Client: My target is the small ribosomal subunit protein bS20 from Rickettsia bellii, and I have a 94-residue minibinder designed against it.

The target sequence is: MANHSSAKKAARQTVKKTLVNKRRASAIKTFVKKVLHEINQGNKEEANSALVIAQSKIMQGVKKNIIKLNTASRKISKLSKKIKTMN

The starting design is: SREIEAIVRALRELIRAARRHLRELEAKYGRTGSGNVDAQRFLIEEAEEALRMGPEELREYAQFVAGIGMMMIERMPVPPELRRAIRELRRRAQ

Modelled complex:
């Protein structure tokens, strides 16, 4: 009884955590695409604003082990450099 | 604890300053369709989420919120009141 109940709770928590991580990974992709879109439109101010959110989502992904720190740092640095070189 | 209470106070001050600035941004850009408004709302939402956390998670999430704020200072205009609140939160959450 206690072992069965604990196993069911653990299974529900695992499923919930997996779904949350999938949403986090999807959110990272969405906000990175928004940054790139604003860069392509020439909207430096909007690209900077979008990068605040994208960078925050990426770093949250690092904390949750969705992305490695070095990968996240390179991605953020690349986006930041693209924005800096905009007119 | 005194450290937890200081972090909670710093978060509340940040939210107050951020909501005042949000009103200014919405008046300037409208409520939707502006990255500046979206980023400001994002900061407020995450700060409010930190206040719903228990003491074991609060410090780490407050560091995350302060990080959002520091990125805003780097990339966007941030009024002095909000800038001070962001830096205070960072100091308290260290």
């Amino acid at each position: 009884m206690a072992n069965h109940s604990s196993a069911k709770k653990a299974a529900r928590q695992t499923v919930k955590k997996t779904l949350v991580n999938k949403r986090r990974a999807s959110a990272i992709k969405t906000f990175v695409k928004k940054v790139l879109h604003e860069i392509n439109q020439g909207n430096k101010e909007e690209a900077n604003s979008a990068l605040v959110i994208a960078q925050s989502k990426i770093m949250q992904g690092v904390k949750k082990n969705i992305i490695k720190l070095n990968t996240a740092s390179r991605k953020i640095s690349k986006l930041s450099k693209k924005i800096k070189t905009m007119n | 604890s005194r450290e937890i209470e200081a972090i909670v106070r710093a978060l509340r001050e940040l939210i107050r300053a951020a909501r005042r600035h949000l009103r200014e941004l919405e008046a300037k850009y409208g409520r939707t369709g502006s990255g500046n408004v979206d980023a400001q709302r994002f900061l407020i939402e995450e700060a409010e989420e930190a206040l719903r956390m228990g003491p074991e998670e609060l410090r780490e999430y407050a560091q995350f919120v302060a990080g959002i704020g520091m990125m805003m200072i780097e990339r966007m205009p941030v009024p002095p009141e909000l800038r001070r609140a962001i830096r205070e939160l960072r100091r308290r959450a260290q």

How does it sit on the target?

Consultant: Every structure and verdict on binding here comes from a computed prediction, with nothing measured. The binder lies against a helical surface, mainly using its second and third helices. From helix 1, Y29 hydrogen-bonds to target E45. On helix 2, the G35 backbone bonds to target E46, N36 bonds to target E45 and S49, and F42 rests against target I53, S56 and K57.

On helix 3, E60 forms a salt bridge with target K63, F64 lies over target S56 and Q60, M71 meets target Q55 and S56, and M72 touches target V52. R75 runs along target N48, L51 and V52 and hydrogen-bonds to target Q55 and S80.

Client: Is binding to the target preserved in the G35N candidate?

Consultant: Preserved and greatly improved, by prediction. Glycine offers only its backbone bond to target E46. Asparagine keeps that, adds hydrogen bonds to target E38 and to both the side chain and backbone of target E46, and nestles against target E46, S49 and A50. Binder A39 and M76 also gain contact with target V52. A small amide that donates hydrogen bonds seems well suited to this acidic patch. This candidate becomes the current lead.

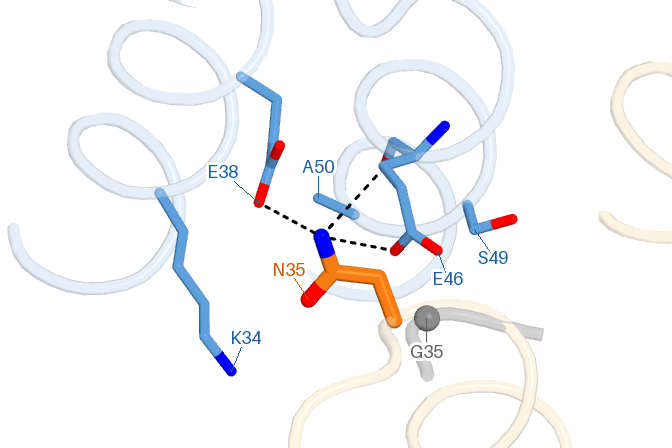
G35N is shown with the old side chain in gray, the new one in orange, and target K34, E38, E46, S49 and A50 in blue. Dashes in these pictures mark polar contacts in a single prediction; the text goes by what most predictions agree on, which may be fewer bonds.

Client: How's binding affected by E60W?

Consultant: Negatively, and by a wide predicted margin. The glutamate on helix 3 lies against target K63 and pairs with its positive charge. Tryptophan is bulky and neutral, and the candidate has no reliable placement on the target. The lost charge pair or the added bulk could be responsible. The lead keeps E60.

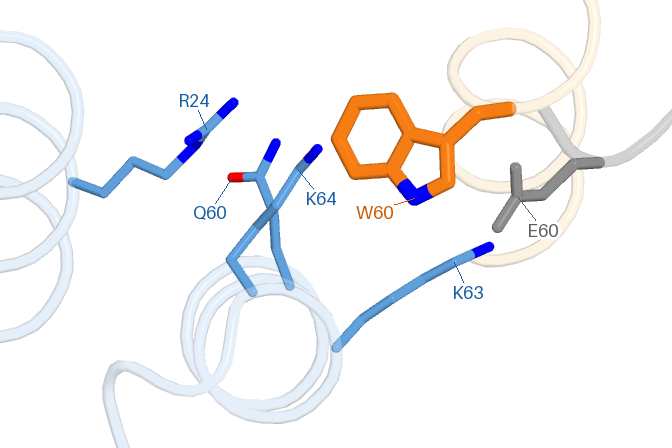
E60W is shown with target R24, Q60, K63 and K64.

Client: Does the F42I candidate bind less or more avidly than the current lead?

Consultant: Much less avidly, in the prediction. The ring on helix 2 spans target I53, S56 and K57, whereas with isoleucine no convincing complex emerges. Being hydrophobic is evidently not enough, and branching close to the backbone may fit poorly here. F42 stays.

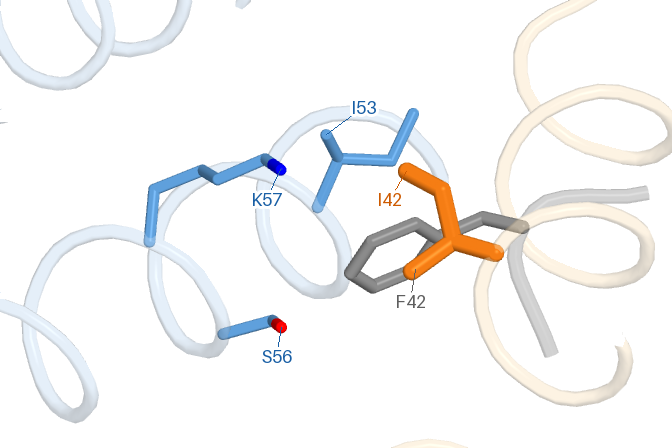
F42I is shown with target I53, S56 and K57.

Client: Is complex formation favoured or disfavoured by Y29L?

Consultant: Strongly disfavoured, as modelled. Leucine cannot replace the tyrosine's hydrogen bond from helix 1 to target E45, and it finds no lasting contact of its own. Binder N35 also stops pressing against target E46, and binder M76 loses target V52, so the cost may come from a wider loosening. The swap is dropped.

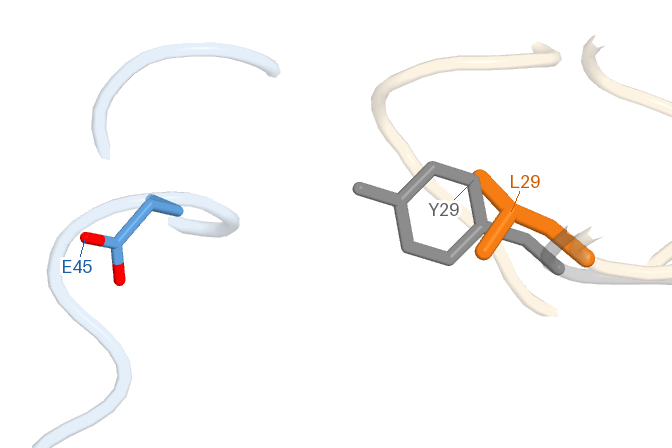
Y29L is shown with target E45.

Client: Is binding preserved with R75Q?

Consultant: No, predicted binding is sharply reduced. Arginine lays its long stem along target N48, L51 and V52 while bonding to target Q55 and S80. With glutamine, the binder's position becomes uncertain. Glutamine can form hydrogen bonds, but it probably lacks the reach or the charged tip this site suits. R75 stays.

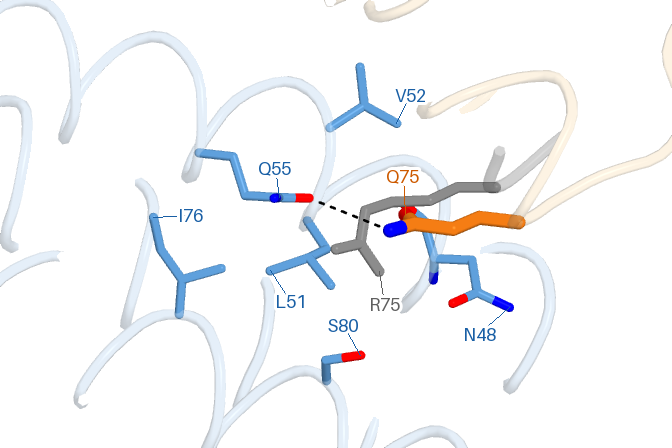
R75Q is shown with target N48, L51, V52, Q55, I76 and S80.

Client: How's binding affected by M71D?

Consultant: Very negatively, according to the prediction. Methionine on helix 3 leans on target Q55 and S56, and the aspartate candidate settles into no dependable arrangement. A plausible reason is the cost of partly burying a negative charge against neutral residues. The lead is unchanged.

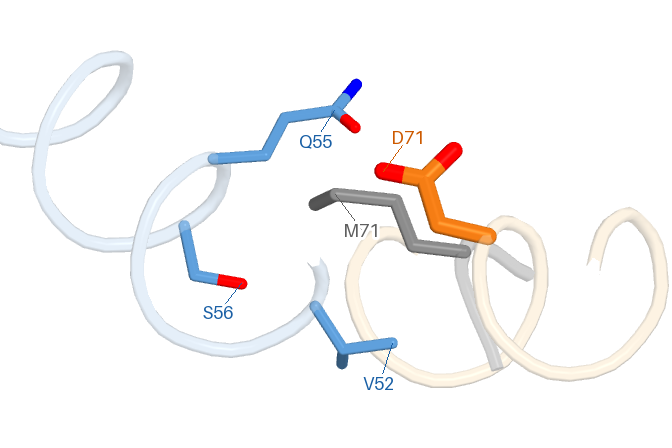
M71D, laid onto the earlier design's pose, is shown with target V52, Q55 and S56.

Client: Does M71E make it bind less or more avidly than the current lead?

Consultant: Far less avidly, as computed. Glutamate is closer to methionine in length, yet no trustworthy pose replaces the contacts with target Q55 and S56. Since both acids fare badly, charge looks a likelier problem than reach. This swap is also set aside.

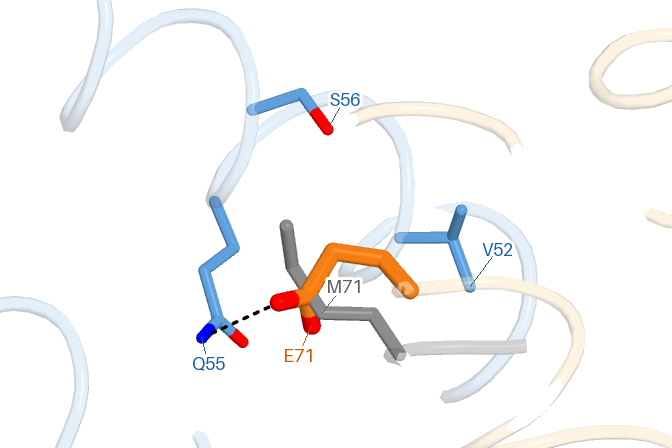
M71E is shown with target V52, Q55 and S56.

Client: Is complex formation favoured or disfavoured by R75M?

Consultant: It's predicted to be heavily disfavoured. Methionine could imitate the arginine stem beside target L51 and V52, but it cannot donate the hydrogen bonds to target Q55 and S80, and the complex is left poorly defined. Together with R75Q, this suggests the site needs both length and a polar, perhaps charged, end. The lead keeps arginine.

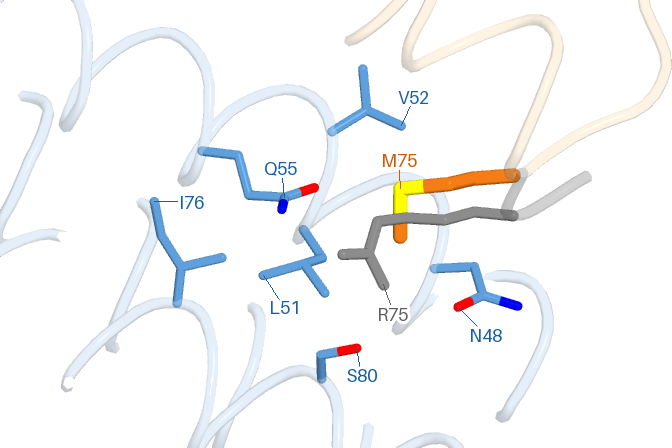
R75M is shown with target N48, L51, V52, Q55, I76 and S80.

Client: Is binding preserved in the D38M candidate?

Consultant: No, it's expected to be much reduced. In the current lead, D38 on helix 2 forms a salt bridge with target K34. Methionine trades that for packing against target K34 and I53. Meanwhile, binder S34 gains a hydrogen bond to target E46, and binder A39 shifts from target V52 to I53. Removing the charge may matter, but these contacts don't readily explain so large a drop. D38 stays.

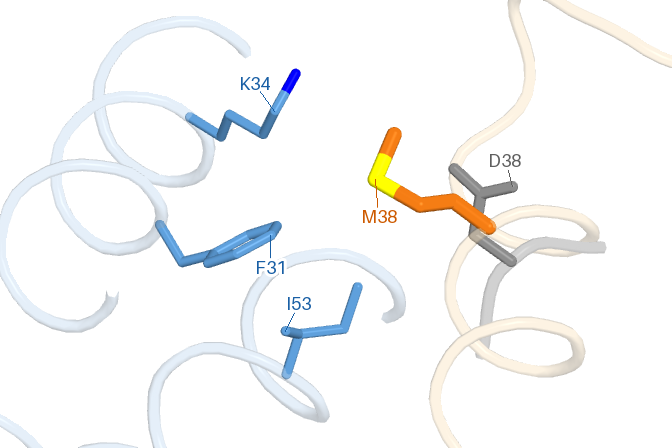
D38M is shown with target F31, K34 and I53.

Client: How's binding affected by M71Y?

Consultant: Negatively, with a large predicted loss. A rigid aromatic ring replaces the flexible chain beside target Q55 and S56, and the binder can no longer be placed with confidence. Tyrosine is neutral, so I infer that this position is sensitive to bulk as well as negative charge. The swap isn't kept.

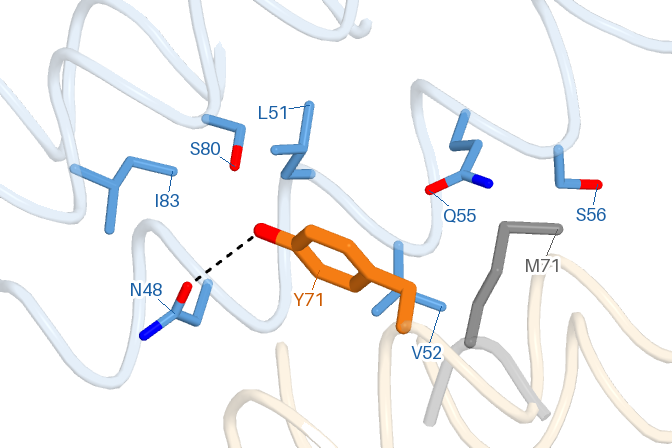
M71Y is shown with target N48, L51, V52, Q55, S56, S80 and I83.

Client: Does the N35Y candidate bind less or more avidly than the current lead?

Consultant: Much less avidly, as modelled. It gives up the amide that bonds to target E38 and E46 and fits against target S49 and A50, and no credible binding arrangement remains. The ring is probably too large for such a close approach of helix 2. The current lead still carries G35N alone.

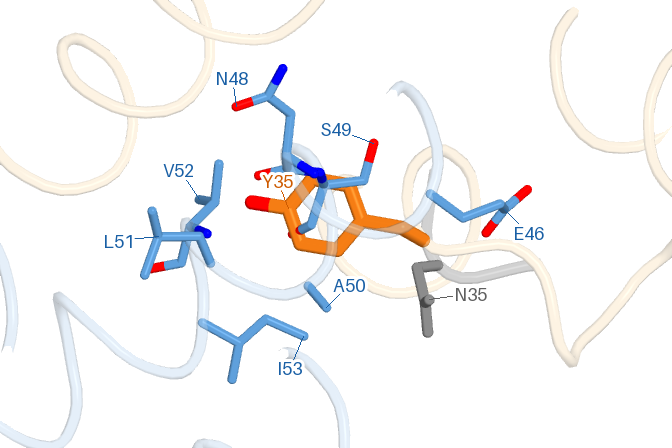
N35Y, laid onto the earlier design's pose, is shown with target E46, S49, A50 and their neighbours.

Client: Is complex formation favoured or disfavoured by N36I?

Consultant: Favoured, in the prediction. In the lead, N36 on helix 2 hydrogen-bonds to target S49. Isoleucine instead fits against target E45, E46 and S49, plausibly using the carbon portions of those polar side chains. Binder S34 gains a bond to target E46, binder A39 moves from target V52 to I53, and binder D38 loses its salt bridge to target K34. That bridge therefore seems dispensable here, which leaves D38M without a simple explanation. G35N/N36I becomes the current lead.

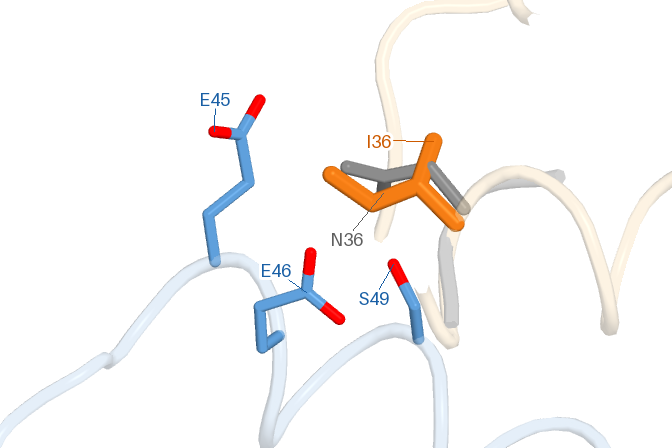
N36I is shown with target E45, E46 and S49.

Client: Is binding preserved with R75S?

Consultant: No, computed binding falls steeply. Serine is too short to reproduce arginine's path across target N48, L51 and V52 to Q55 and S80, and the candidate has no well-defined seat on the target. A hydrogen-bonding group without the reach again seems insufficient. R75 stays.

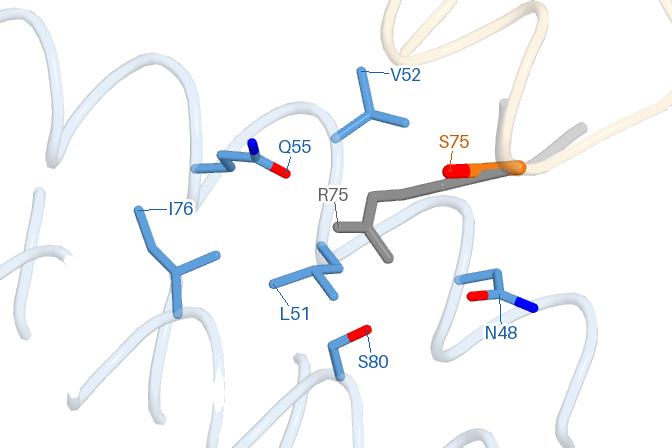
R75S, laid onto the earlier design's pose, is shown with target N48, L51, V52, Q55, I76 and S80.

Client: How's binding affected by Y29H?

Consultant: It isn't, really: predicted binding is about the same. The bond to target E45 disappears, and histidine makes no persistent target contact. Leucine loses the same bond and fares far worse, so that bond alone can't explain both results. A polar ring may support helix 1 better, or N36I, absent from the leucine candidate, may cushion the loss. The lead keeps Y29.

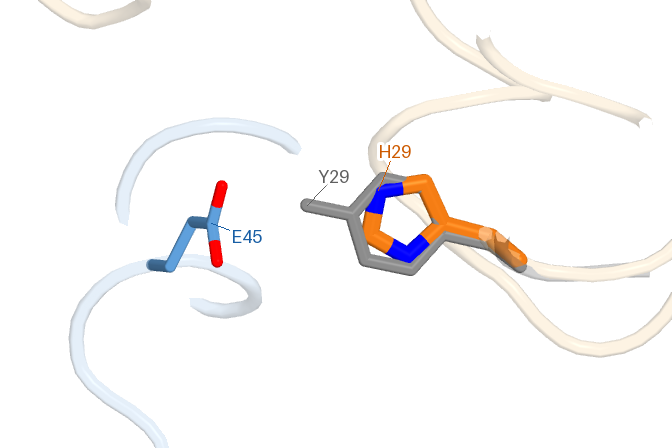
Y29H is shown with target E45.

Client: Does the F42W candidate bind less or more avidly than the current lead?

Consultant: Far less avidly, by prediction. Tryptophan still covers target I53 and K57, and now hydrogen-bonds to target S56. Binder D38 regains its bridge to target K34, while binder F64 loses contact with target S56. The larger ring may disturb its neighbours, though the contacts alone don't account for the size of the loss. F42 stays.

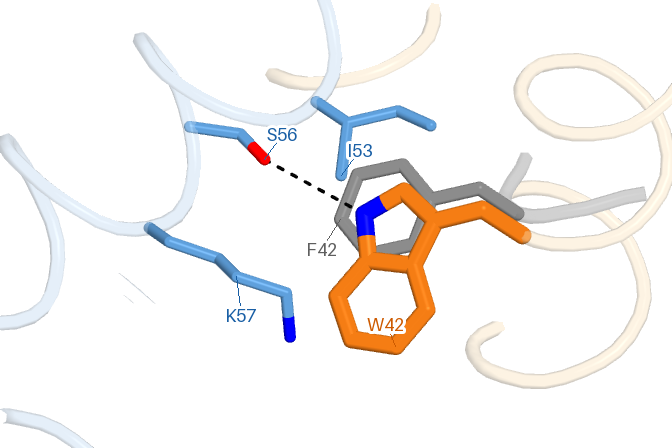
F42W is shown with target I53, S56 and K57.

Client: Is complex formation favoured or disfavoured by A39K?

Consultant: Strongly disfavoured, as computed. Alanine's methyl group on helix 2 sits against target I53, and with lysine there is no reliable docked arrangement. A long, charged side chain probably has too little room at this hydrophobic spot. The lead keeps A39.

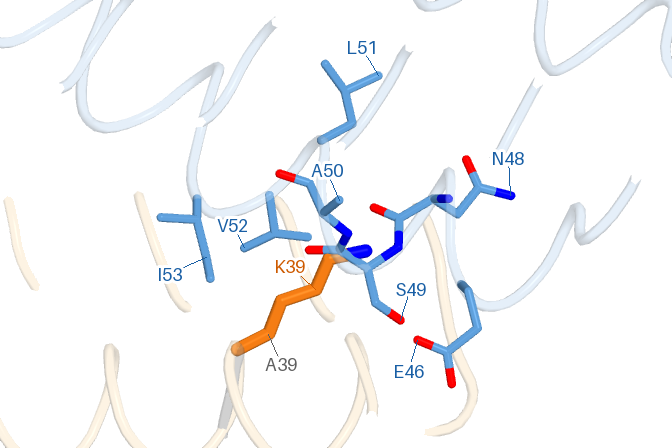
A39K, laid onto the earlier design's pose, is shown with target S49, V52, I53 and their neighbours.

Client: Is binding preserved in the I68W candidate?

Consultant: No, it's predicted to be greatly reduced. I68 on helix 3 only grazes target V52 and S56. Tryptophan makes firmer contact with target S56, but binder F42 and F64 both lose that residue, and binder M72 loses target V52. Although F42 picks up target F31, the big ring appears to displace more useful packing than it supplies. I68 stays.

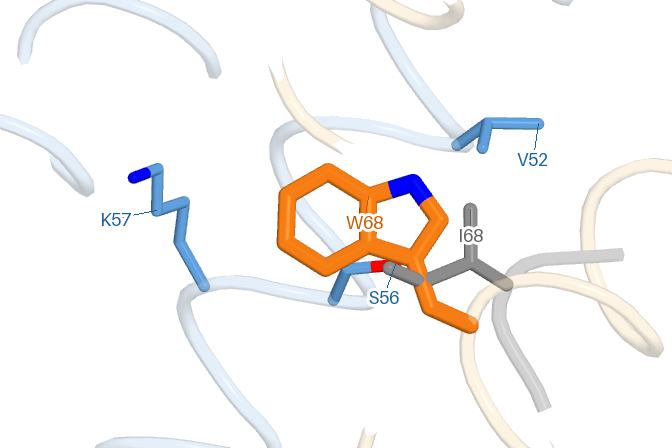
I68W is shown with target V52, S56 and K57.

Client: How's binding affected by M71S?

Consultant: Positively, according to the prediction. Methionine's packing against target Q55 and S56 gives way to a hydrogen bond from serine to target Q55. A small, neutral hydroxyl plausibly partners that amide without the charge of aspartate and glutamate or the bulk of tyrosine. M71S joins the current lead.

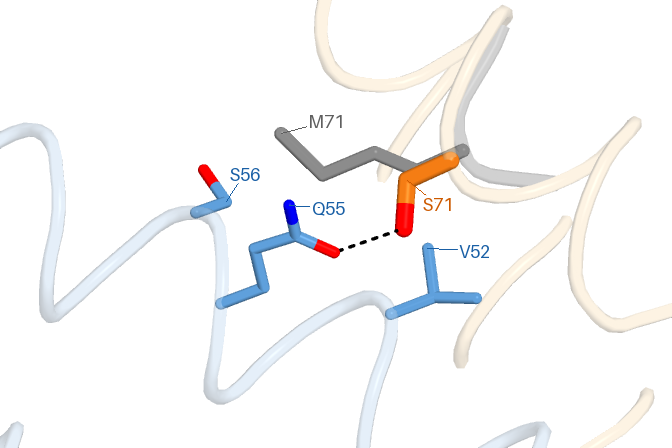
M71S is shown with target V52, Q55 and S56.

Client: Does the F42Q candidate bind less or more avidly than the current lead?

Consultant: About equally avidly, as modelled. The ring's contacts with target I53, S56 and K57 are replaced by a hydrogen bond to target S56, and binder I68 now rests against that serine too. These gains may offset the lost packing. An aromatic ring is thus not essential in this background, and the trouble with isoleucine and tryptophan may be their shape. With no clear gain, the lead keeps F42.

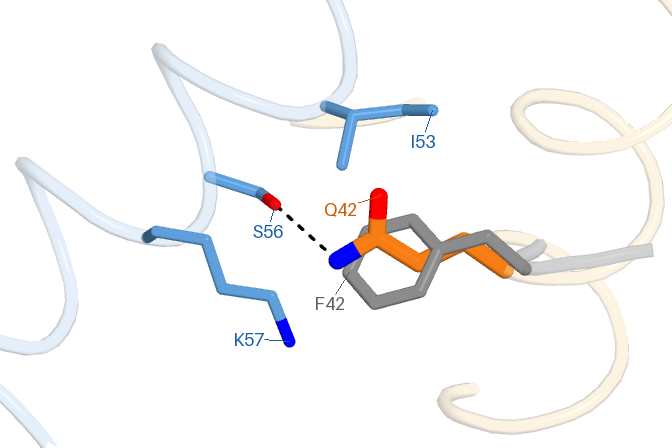
F42Q is shown with target I53, S56 and K57.

Client: Which design comes out best overall?

Consultant: G35N/N36I/M71S, which has a confidently modelled interface and far better predicted binding than the start.

Its sequence is: SREIEAIVRALRELIRAARRHLRELEAKYGRTGSNIVDAQRFLIEEAEEALRMGPEELREYAQFVAGIGMSMIERMPVPPELRRAIRELRRRAQ

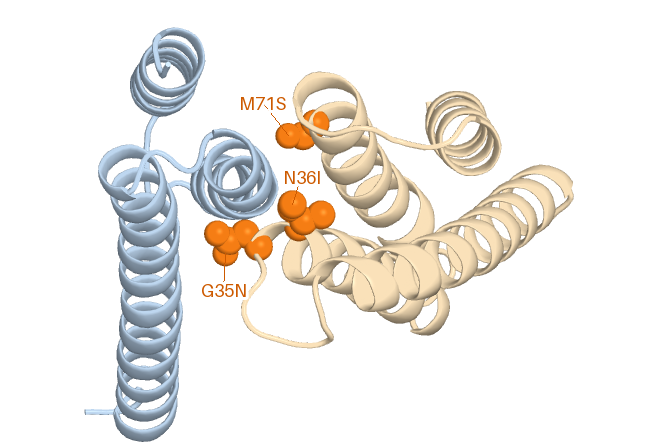
The whole final complex is shown with the target in pale blue, the binder in pale orange, and the side chains changed by G35N/N36I/M71S as orange spheres.

Client: What does this target want from a binder?

Consultant: Around target E38, E45, E46 and S49, the predictions favour a compact hydrogen-bonding asparagine at binder position 35 and a hydrophobic isoleucine at 36, supported by S34 and by tyrosine or histidine at 29. Target V52 and I53 are covered by the binder's small A39 and flexible M72 and M76. Binder position 42 takes phenylalanine or, in the best design, glutamine, while F64 lies over target S56 and Q60. Helix 3 does best with a small, neutral serine at 71 for target Q55, a long arginine at 75 reaching target Q55 and S80, and glutamate at 60 opposite target K63.

On the binder, the predictions argue against replacing R75, putting an acid at 71 or lysine at 39, and introducing large rings at 35, 60, 68 or 71. They also disfavour leucine at 29, methionine at 38, and isoleucine or tryptophan at 42. Overall, they favour modest side chains that fit closely and place hydrogen bonds well over added bulk.